The target is a DUF2513 domain-containing protein from Croceicoccus marinus.

Target sequence: MTRDMDTVRSLLLAIAGRSSDQAKEPFNDERFSGDELDFYMPLLSERGLIKTEMFNPLGANNIWLSVRLTWDGHDFLDTIRDDEIWRQTKEGVQKAGGFSLDLLKALAKGLVKKKIETHTGVELDL

Starting binder: SLKEEIEKAKKEIIEMLEEAIKLNPDKANFYRRIIKAAKGMDYTEEGLKNVEKMYEIAEMILKRARIIHRERRRRRRRRRQ

Folding the sequences together gives this model.
């Protein structure tokens, strides 16, 4: 399974969209297979975007407990919620010739900075 | 014995999750995946640790399903009034 930018965004949105009561249950969302969750949850946690507790019942997909965004995860998601920012971010990553979460985060931040500077006329140091 | 403890726990896990399905059918597919995992637990000391954790997860699921079910019943009664 290869990393997909849209799946990353969709999963972060799904995690952020859970109510506090929903978050008390193991993560489940029919849009994502168990194999997809087993692939993406560790990667997102490794990069500090989410926190979760994992239980592996032998011979089955992991059960993802206490799934929530970190502060950095919320900041990243907020930069890419806008469909136009997301489109431009993806385009920039594709032109750079490869997927990197660090590149994706940096480009999204830069596009938001540029948008603010265009609207306000103020140069930001971000 | 170890096998008897694991079989007893597997039965209780399945019963709890089947009740959770009745209370919250929207999540039935997810709960059935957990039932399948419980049925596949082996009869080892590692299997016992996994079954004990599965039991805790099943209890959490059932407790939340009961709360959600009570809230849905209250909302339906208020809408009819």
């Amino acid at each position: 399974m290869t990393r997909d930018m849209d799946t990353v965004r969709s999963l972060l949105l799904a995690i952020a969209g859970r109510s506090s009561d929903q978050a008390k249950e193991p993560f489940n969302d029919e849009r994502f297979s168990g194999d997809e969750l087993d692939f993406y949850m560790p990667l997102l946690s490794e990069r500090g975007l989410i926190k979760t507790e994992m239980f592996n019942p032998l011979g089955a997909n992991n059960i993802w407990l206490s799934v929530r965004l970190t502060w950095d995860g919320h900041d990243f998601l907020d930069t890419i919620r806008d469909d136009e920012i997301w489109r431009q971010t993806k385009e920039g990553v594709q032109k750079a010739g490869g997927f990197s979460l660090d590149l994706l985060k940096a480009l999204a931040k830069g596009l938001v900075k540029k948008k603010i500077e265009t609207h306000t006329g103020v140069e930001l140091d971000l | 014995s170890l096998k008897e403890e694991i079989e007893k726990a597997k039965k209780e896990i399945i019963e709890m999750l089947e009740e959770a399905i009745k209370l919250n059918p929207d999540k039935a597919n997810f709960y059935r995946r957990i039932i399948k995992a419980a049925k596949g637990m082996d009869y080892t000391e590692e299997g016992l640790k996994n079954v004990e954790k599965m039991y805790e997860i099943a209890e959490m699921i059932l407790k939340r399903a009961r709360i959600i079910h009570r809230e849905r019943r209250r909302r339906r009664r208020r809408r009819r009034q």

All structures here are computer models, and every effect on binding is predicted from their interfaces rather than measured.

What happens when the binder takes F30→W, E46→L and M60→F?

Prediction: The effect is negative, and the starting binder remains the parent. In helix 2, W30 lies against target P26 and N28, as F30 does. In helix 3, F60 keeps methionine's contact with target K24 but loses P26, while position 46 makes no lasting contact either way. The bulkier rings may fit less well, though no mutation is tested alone.

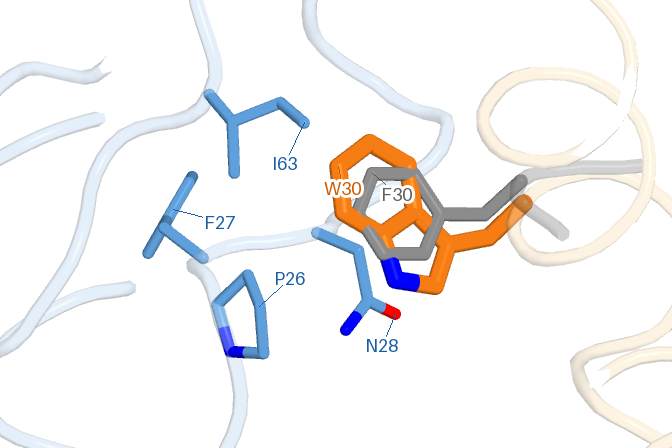
F30→W beside target P26, F27, N28 and I63, with the old side chain gray, the new one orange and the target's residues blue. Dashes in these pictures mark polar contacts in a single prediction; the text counts only contacts that most of the models share.

How does the binder fare with I14→T, F30→Y and I67→K?

Prediction: A gain, and this design becomes the parent. Where I67 has no stable partner, K67 in helix 3 forms a salt bridge with target D21, a plausible source of the benefit. Y30 preserves the ring's packing on target P26 and N28, and position 14 stays off the interface. Binder K27 also picks up target N28, while M60 loses P26.

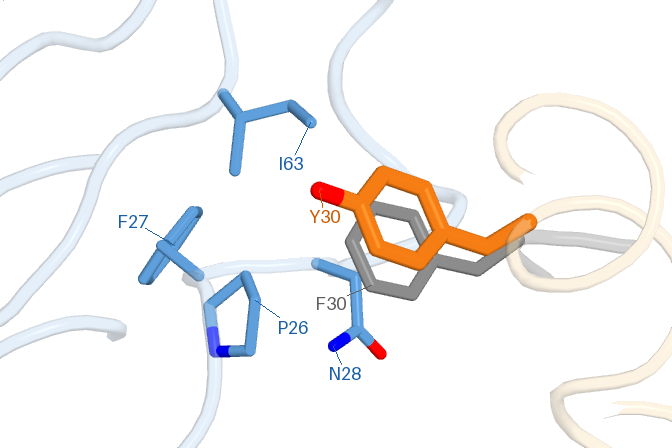
F30→Y with target P26, F27, N28 and I63.

What do N50→H and M60→V, both in helix 3, do to this parent?

Prediction: The effect is positive, and both mutations are carried forward. H50 retains asparagine's contact with target F55, adds L58 and hydrogen-bonds to the backbone of N56. A ring that can both pack and hydrogen-bond seems suited to this spot. V60 rests against target E25, whereas M60 only grazes K24, so either mutation could contribute.

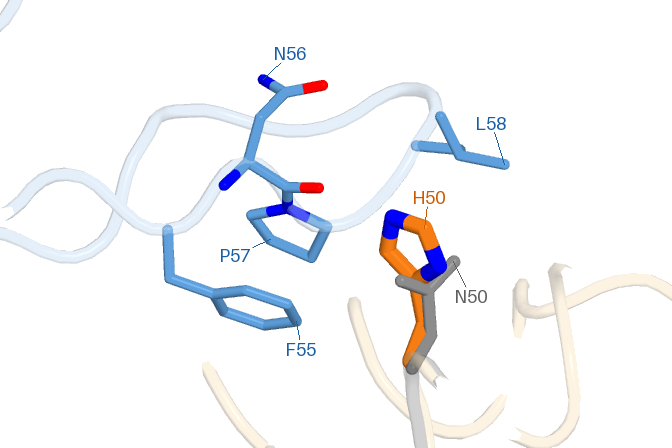
N50→H with target F55, N56, P57 and L58.

Next, what about Y30→T with K67→R?

Prediction: A large loss, with no reliable placement of the binder on the target. Arginine keeps the charge that pairs with target D21, but threonine is much shorter than the tyrosine covering target P26 and N28. That makes the missing ring the likelier cause.

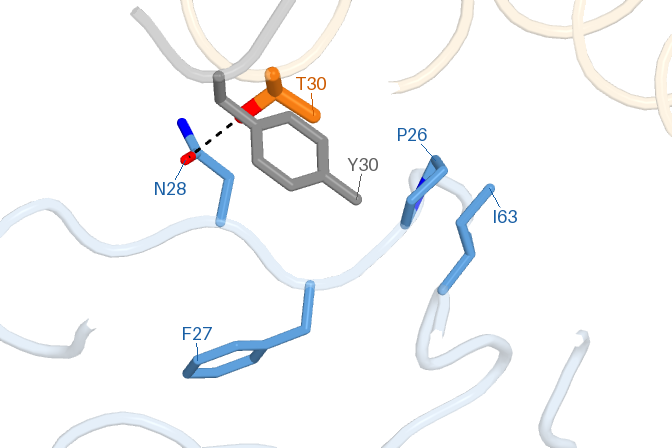
Y30→T with target P26, F27, N28 and I63.

What follows from H50→W and R64→P?

Prediction: The effect is strongly negative, and the binding pose becomes uncertain. In the parent, R64 forms a salt bridge and a backbone hydrogen bond with target D21 and touches Q22 and E25. Proline lacks the backbone NH a helix needs, so it may distort helix 3. Tryptophan may also be too large for histidine's place beside target F55 and L58.

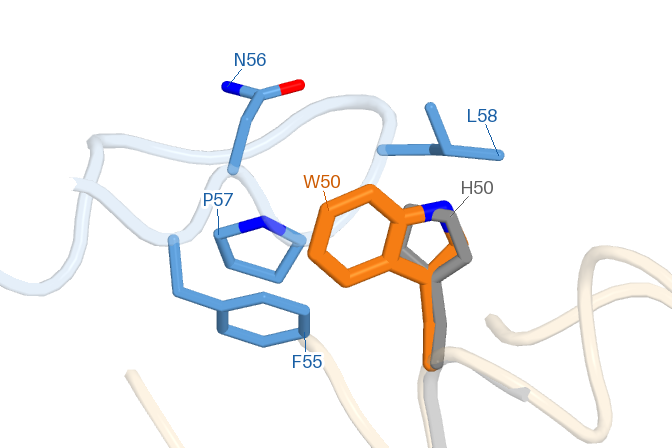
H50→W, laid onto the parent's pose, with target F55, N56, P57 and L58.

Suppose the mutations are D26→E, Y30→F and I61→R?

Prediction: The loss is large, and no dependable pose emerges. The binder's loop residue D26 only brushes target E30, and phenylalanine at 30 already packs in the starting binder. Suspicion therefore falls on I61→R, which puts a long, charged side chain where isoleucine meets the nonpolar ring of target P26.

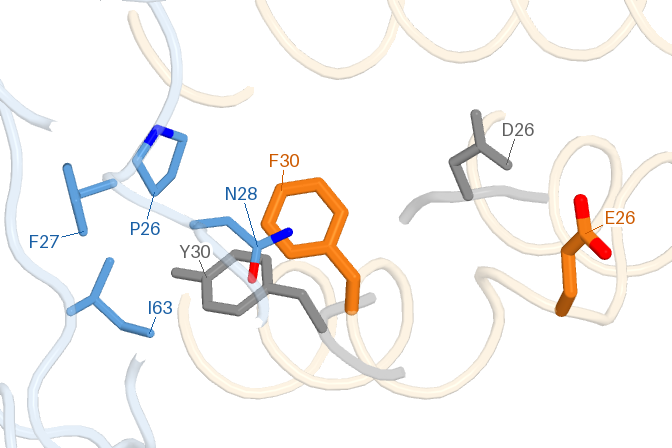
Y30→F and D26→E, with target P26, F27, N28 and I63.

What if Y30→F, H50→N and K67→I restore the starting residues at those positions?

Prediction: The effect is negative. F30 still packs on target P26 and N28, but I67 gives up the salt bridge to D21. N50 touches target F55 and P57, without histidine's L58 contact or its hydrogen bond to N56. Nearby contacts shift too, with binder K27 moving from target N28 to E25. This supports the earlier gains without separating their causes.

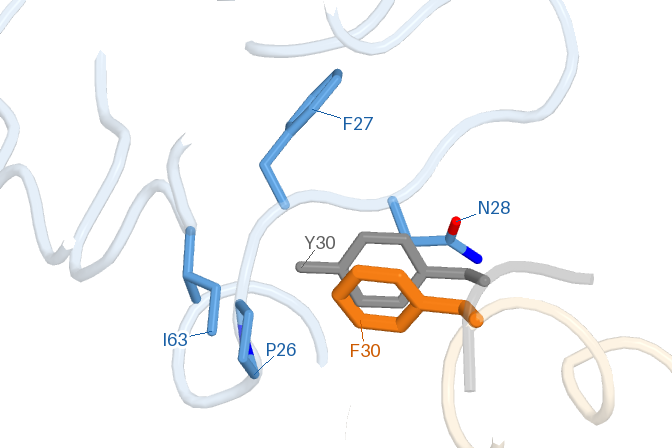
Y30→F with target P26, F27, N28 and I63.

Where do K27→R, K53→D and K67→E lead?

Prediction: To a large loss, with the binder's position unresolved. E67 would set a negative charge against target D21, replacing attraction with repulsion. D53 lacks the long carbon chain that lysine lays on target F55. R27 is the mildest change, though it may disturb this loop's hydrogen bond to target N28.

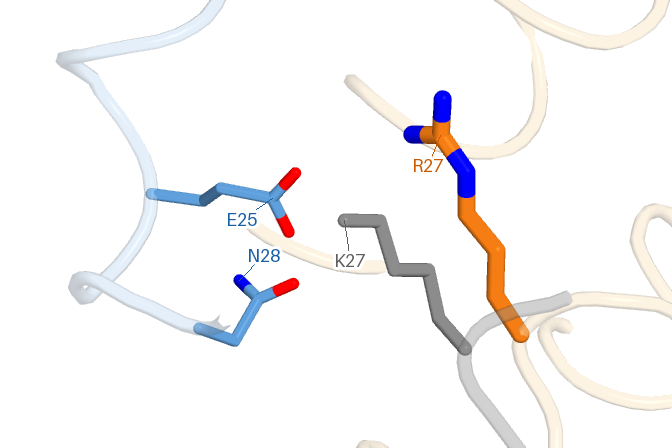
K27→R, laid onto the parent's pose, with target E25 and N28.

How does helix 2 respond to Y30→Q, Y31→F and R33→L?

Prediction: The effect is strongly negative, leaving no trustworthy pose. Each mutation removes something the parent uses: the ring on target P26 and N28, the Y31 hydroxyl that hydrogen-bonds to target E25, and the R33 group that hydrogen-bonds to the backbone of target N62. Their shares cannot be separated.

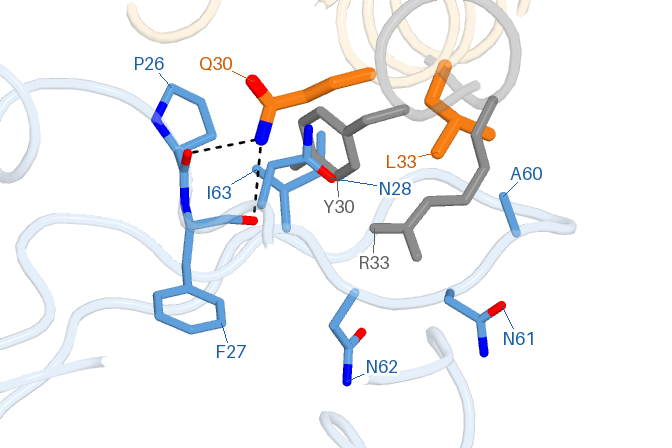
Y30→Q and R33→L, with target P26, F27, N28, N62 and I63.

And helix 3, given I57→R, R64→Y and K67→H?

Prediction: A large loss, without a convincing bound arrangement. I57 sits among target P26, F55, I63 and L65, a hydrophobic patch where a charge would probably be costly. Tyrosine and mostly neutral histidine also remove the positive charges facing target D21.

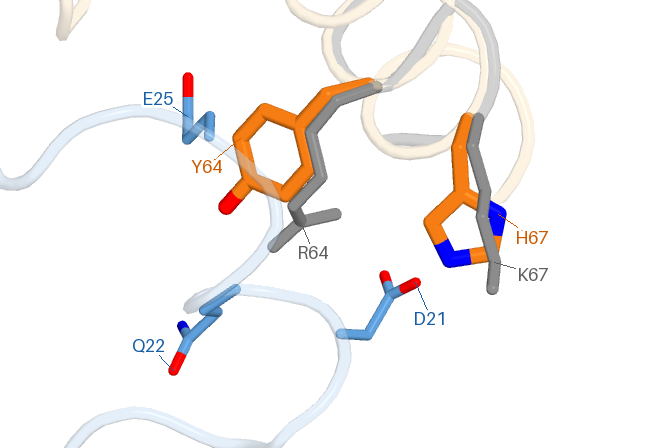
R64→Y and K67→H, laid onto the parent's pose, with target D21, Q22 and E25.

What comes of E46→F together with I61→A?

Prediction: The effect is strongly negative, and the model cannot place the binder with confidence. E46 has no consistent target partner, whereas I61 packs on target P26. Alanine may be too short to reach it. Together with the arginine design, this suggests that position 61 needs nonpolar bulk.

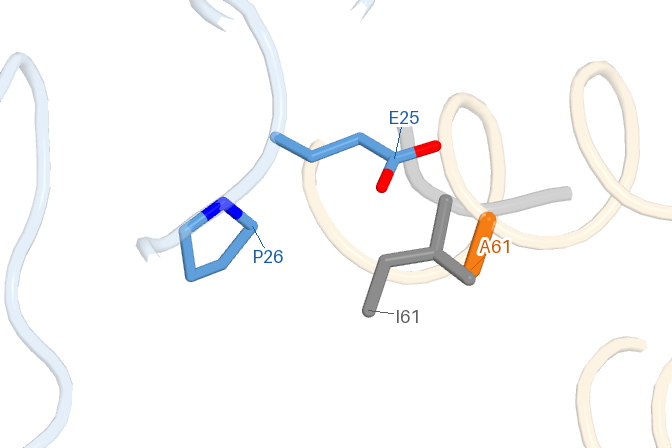
I61→A with target E25 and P26.

What is the result of Y31→R and V60→D?

Prediction: A large loss. R31 turns tyrosine's hydrogen bond with target E25 into a salt bridge, but D60 loses valine's packing on E25 and only skims K24. Binder K27 also lets go of target N28, and I57 of P26. An acid near E25 may be unwelcome, and a new salt bridge need not repay lost packing.

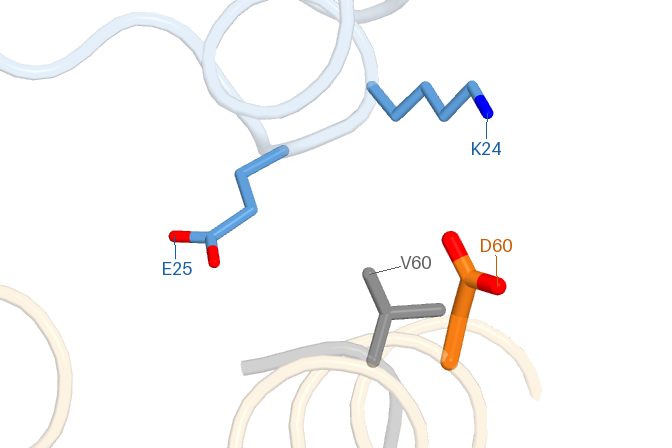
V60→D with target K24 and E25.

How do E46→Q and I57→L compare with the parent?

Prediction: The effect is strongly negative, with no well-defined pose. Position 46 has no regular contact to lose, which points toward 57. Leucine is as hydrophobic as isoleucine but branches farther from the backbone, so the patch of target P26, F55, I63 and L65 may select for shape as well as chemistry.

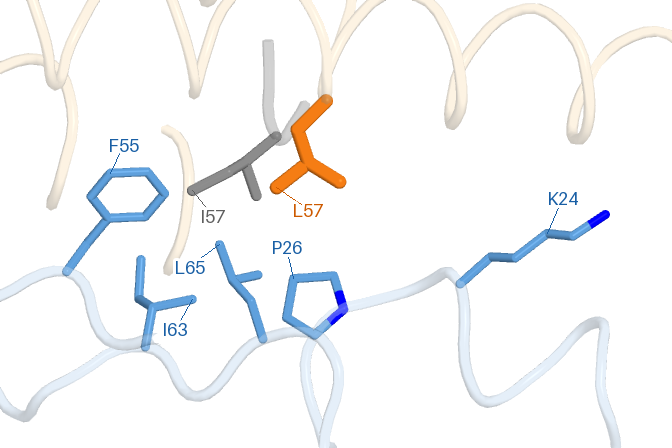
I57→L with target K24, P26, F55, I63 and L65.

What about K27→S paired with Y30→L?

Prediction: The loss is large. Short S27 hardly reaches target N28, to which lysine hydrogen-bonds. L30 keeps N28 but loses target P26. Aromatic rings often stack well against proline, and leucine may be unable to supply that flat face.

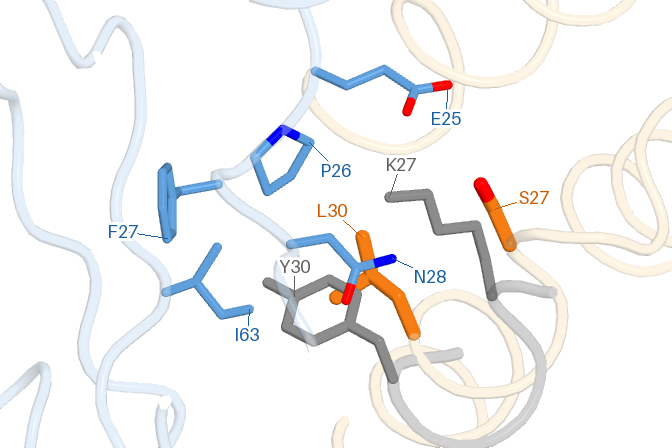
Y30→L and K27→S, with target E25, P26, F27, N28 and I63.

What happens with E46→T and M54→S?

Prediction: A strongly negative effect. T46, like glutamate, has no lasting partner. M54 in helix 3 packs on target F55 and P57, whereas small, polar S54 only just meets F55. Binder H50 also loses its hydrogen bond to target N56, and K27 trades N28 for E25. The missing methionine probably leaves this nonpolar surface poorly covered.

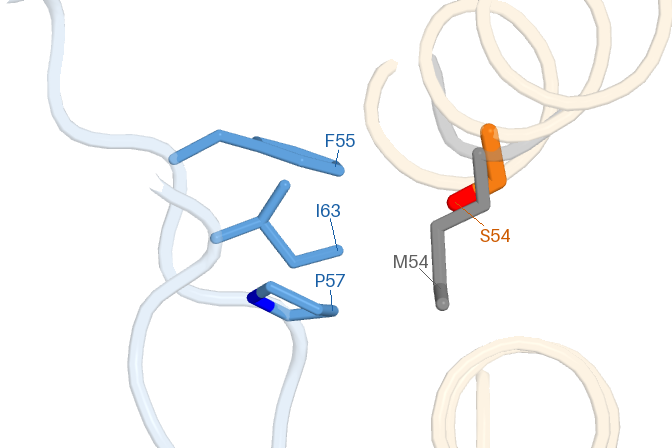
M54→S with target F55, P57 and I63.

How does the parent respond to D42→P and R64→A?

Prediction: The effect is positive, and this design is the new parent. In the loop before helix 3, P42 packs on target L58, where D42 has no stable contact, and neighbouring M41 joins it. A64 keeps target E25 but gives up arginine's bonds to D21 and its contact with Q22. Binder I68 now reaches D21, while K67 comes near the like-charged target K24. Added packing and alanine's preference for helices may outweigh these costs. Evidently the arginine is dispensable here, so its removal alone may not explain the proline and tyrosine results.

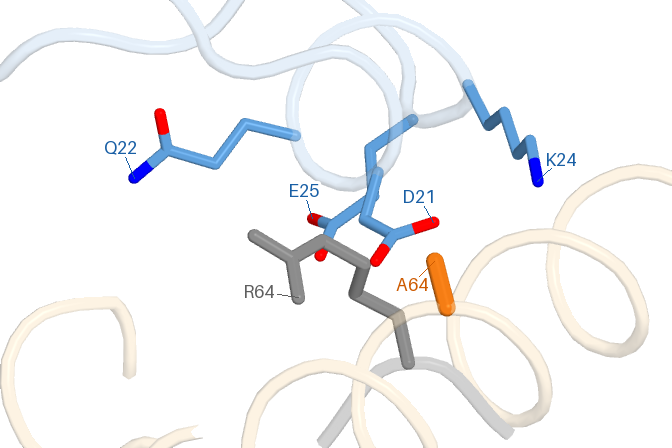
R64→A with target D21, Q22, K24 and E25.

What do Y30→I and E46→H do?

Prediction: They bring a large loss, and the pose is no longer reliable. E46 has only a marginal contact with target L58, while isoleucine removes the ring from target P26 and N28. This fits the other designs with a nonaromatic residue at 30.

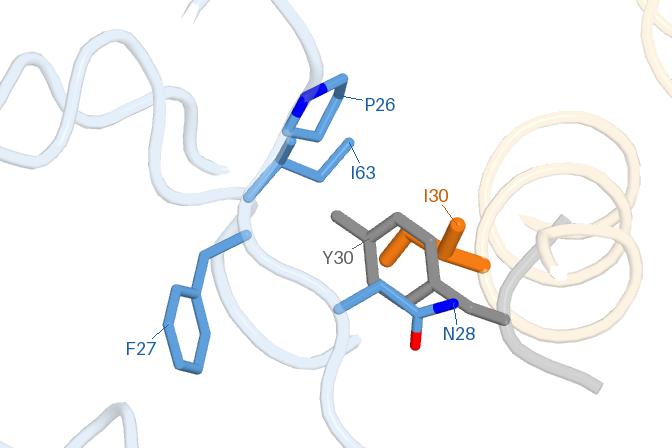
Y30→I with target P26, F27, N28 and I63.

The best design overall carries I14→T, F30→Y, D42→P, N50→H, M60→V, R64→A and I67→K. Its predicted gain over the start is large, and its interface is modelled with confidence.

Final binder: SLKEEIEKAKKEITEMLEEAIKLNPDKANYYRRIIKAAKGMPYTEEGLKHVEKMYEIAEVILKAARKIHRERRRRRRRRRQ

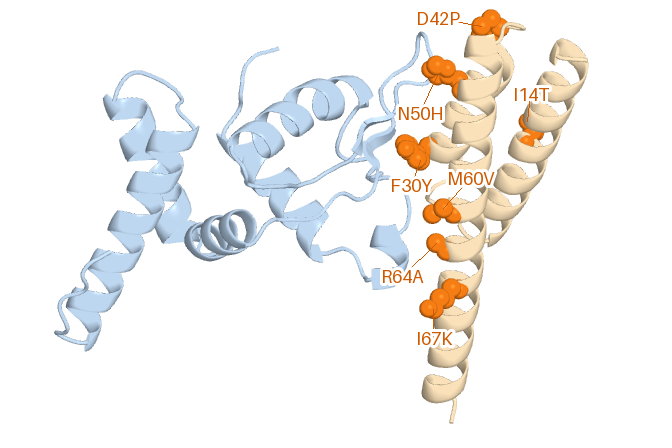
The final complex, with the target pale blue, the binder pale orange and side chains that differ from the start as orange spheres.

So what does this target want from a binder? Since mutations always come in groups, each preference is an inference. The predictions favor nonpolar cover for target P26, F55, P57, L58, I63 and L65. Binder I57 is central, supported by I61, M54 and the carbon chain of K53, with H50, M41 and P42 reaching L58. At position 30 they favor tyrosine or phenylalanine against target P26 and N28.

Around that core, they favor K67 pairing with target D21, and K27 and the Y31 hydroxyl facing target E25. Compact valine and alanine suit binder positions 60 and 64.

The predictions argue against nonaromatic residues at 30, charge or altered branching at 57, charge at 61, small side chains at 54 or 61, acids at 53, 60 or 67, and proline within helix 3. Position 46 stays unresolved: it hardly meets the target, yet every design that changes it is predicted to lose ground.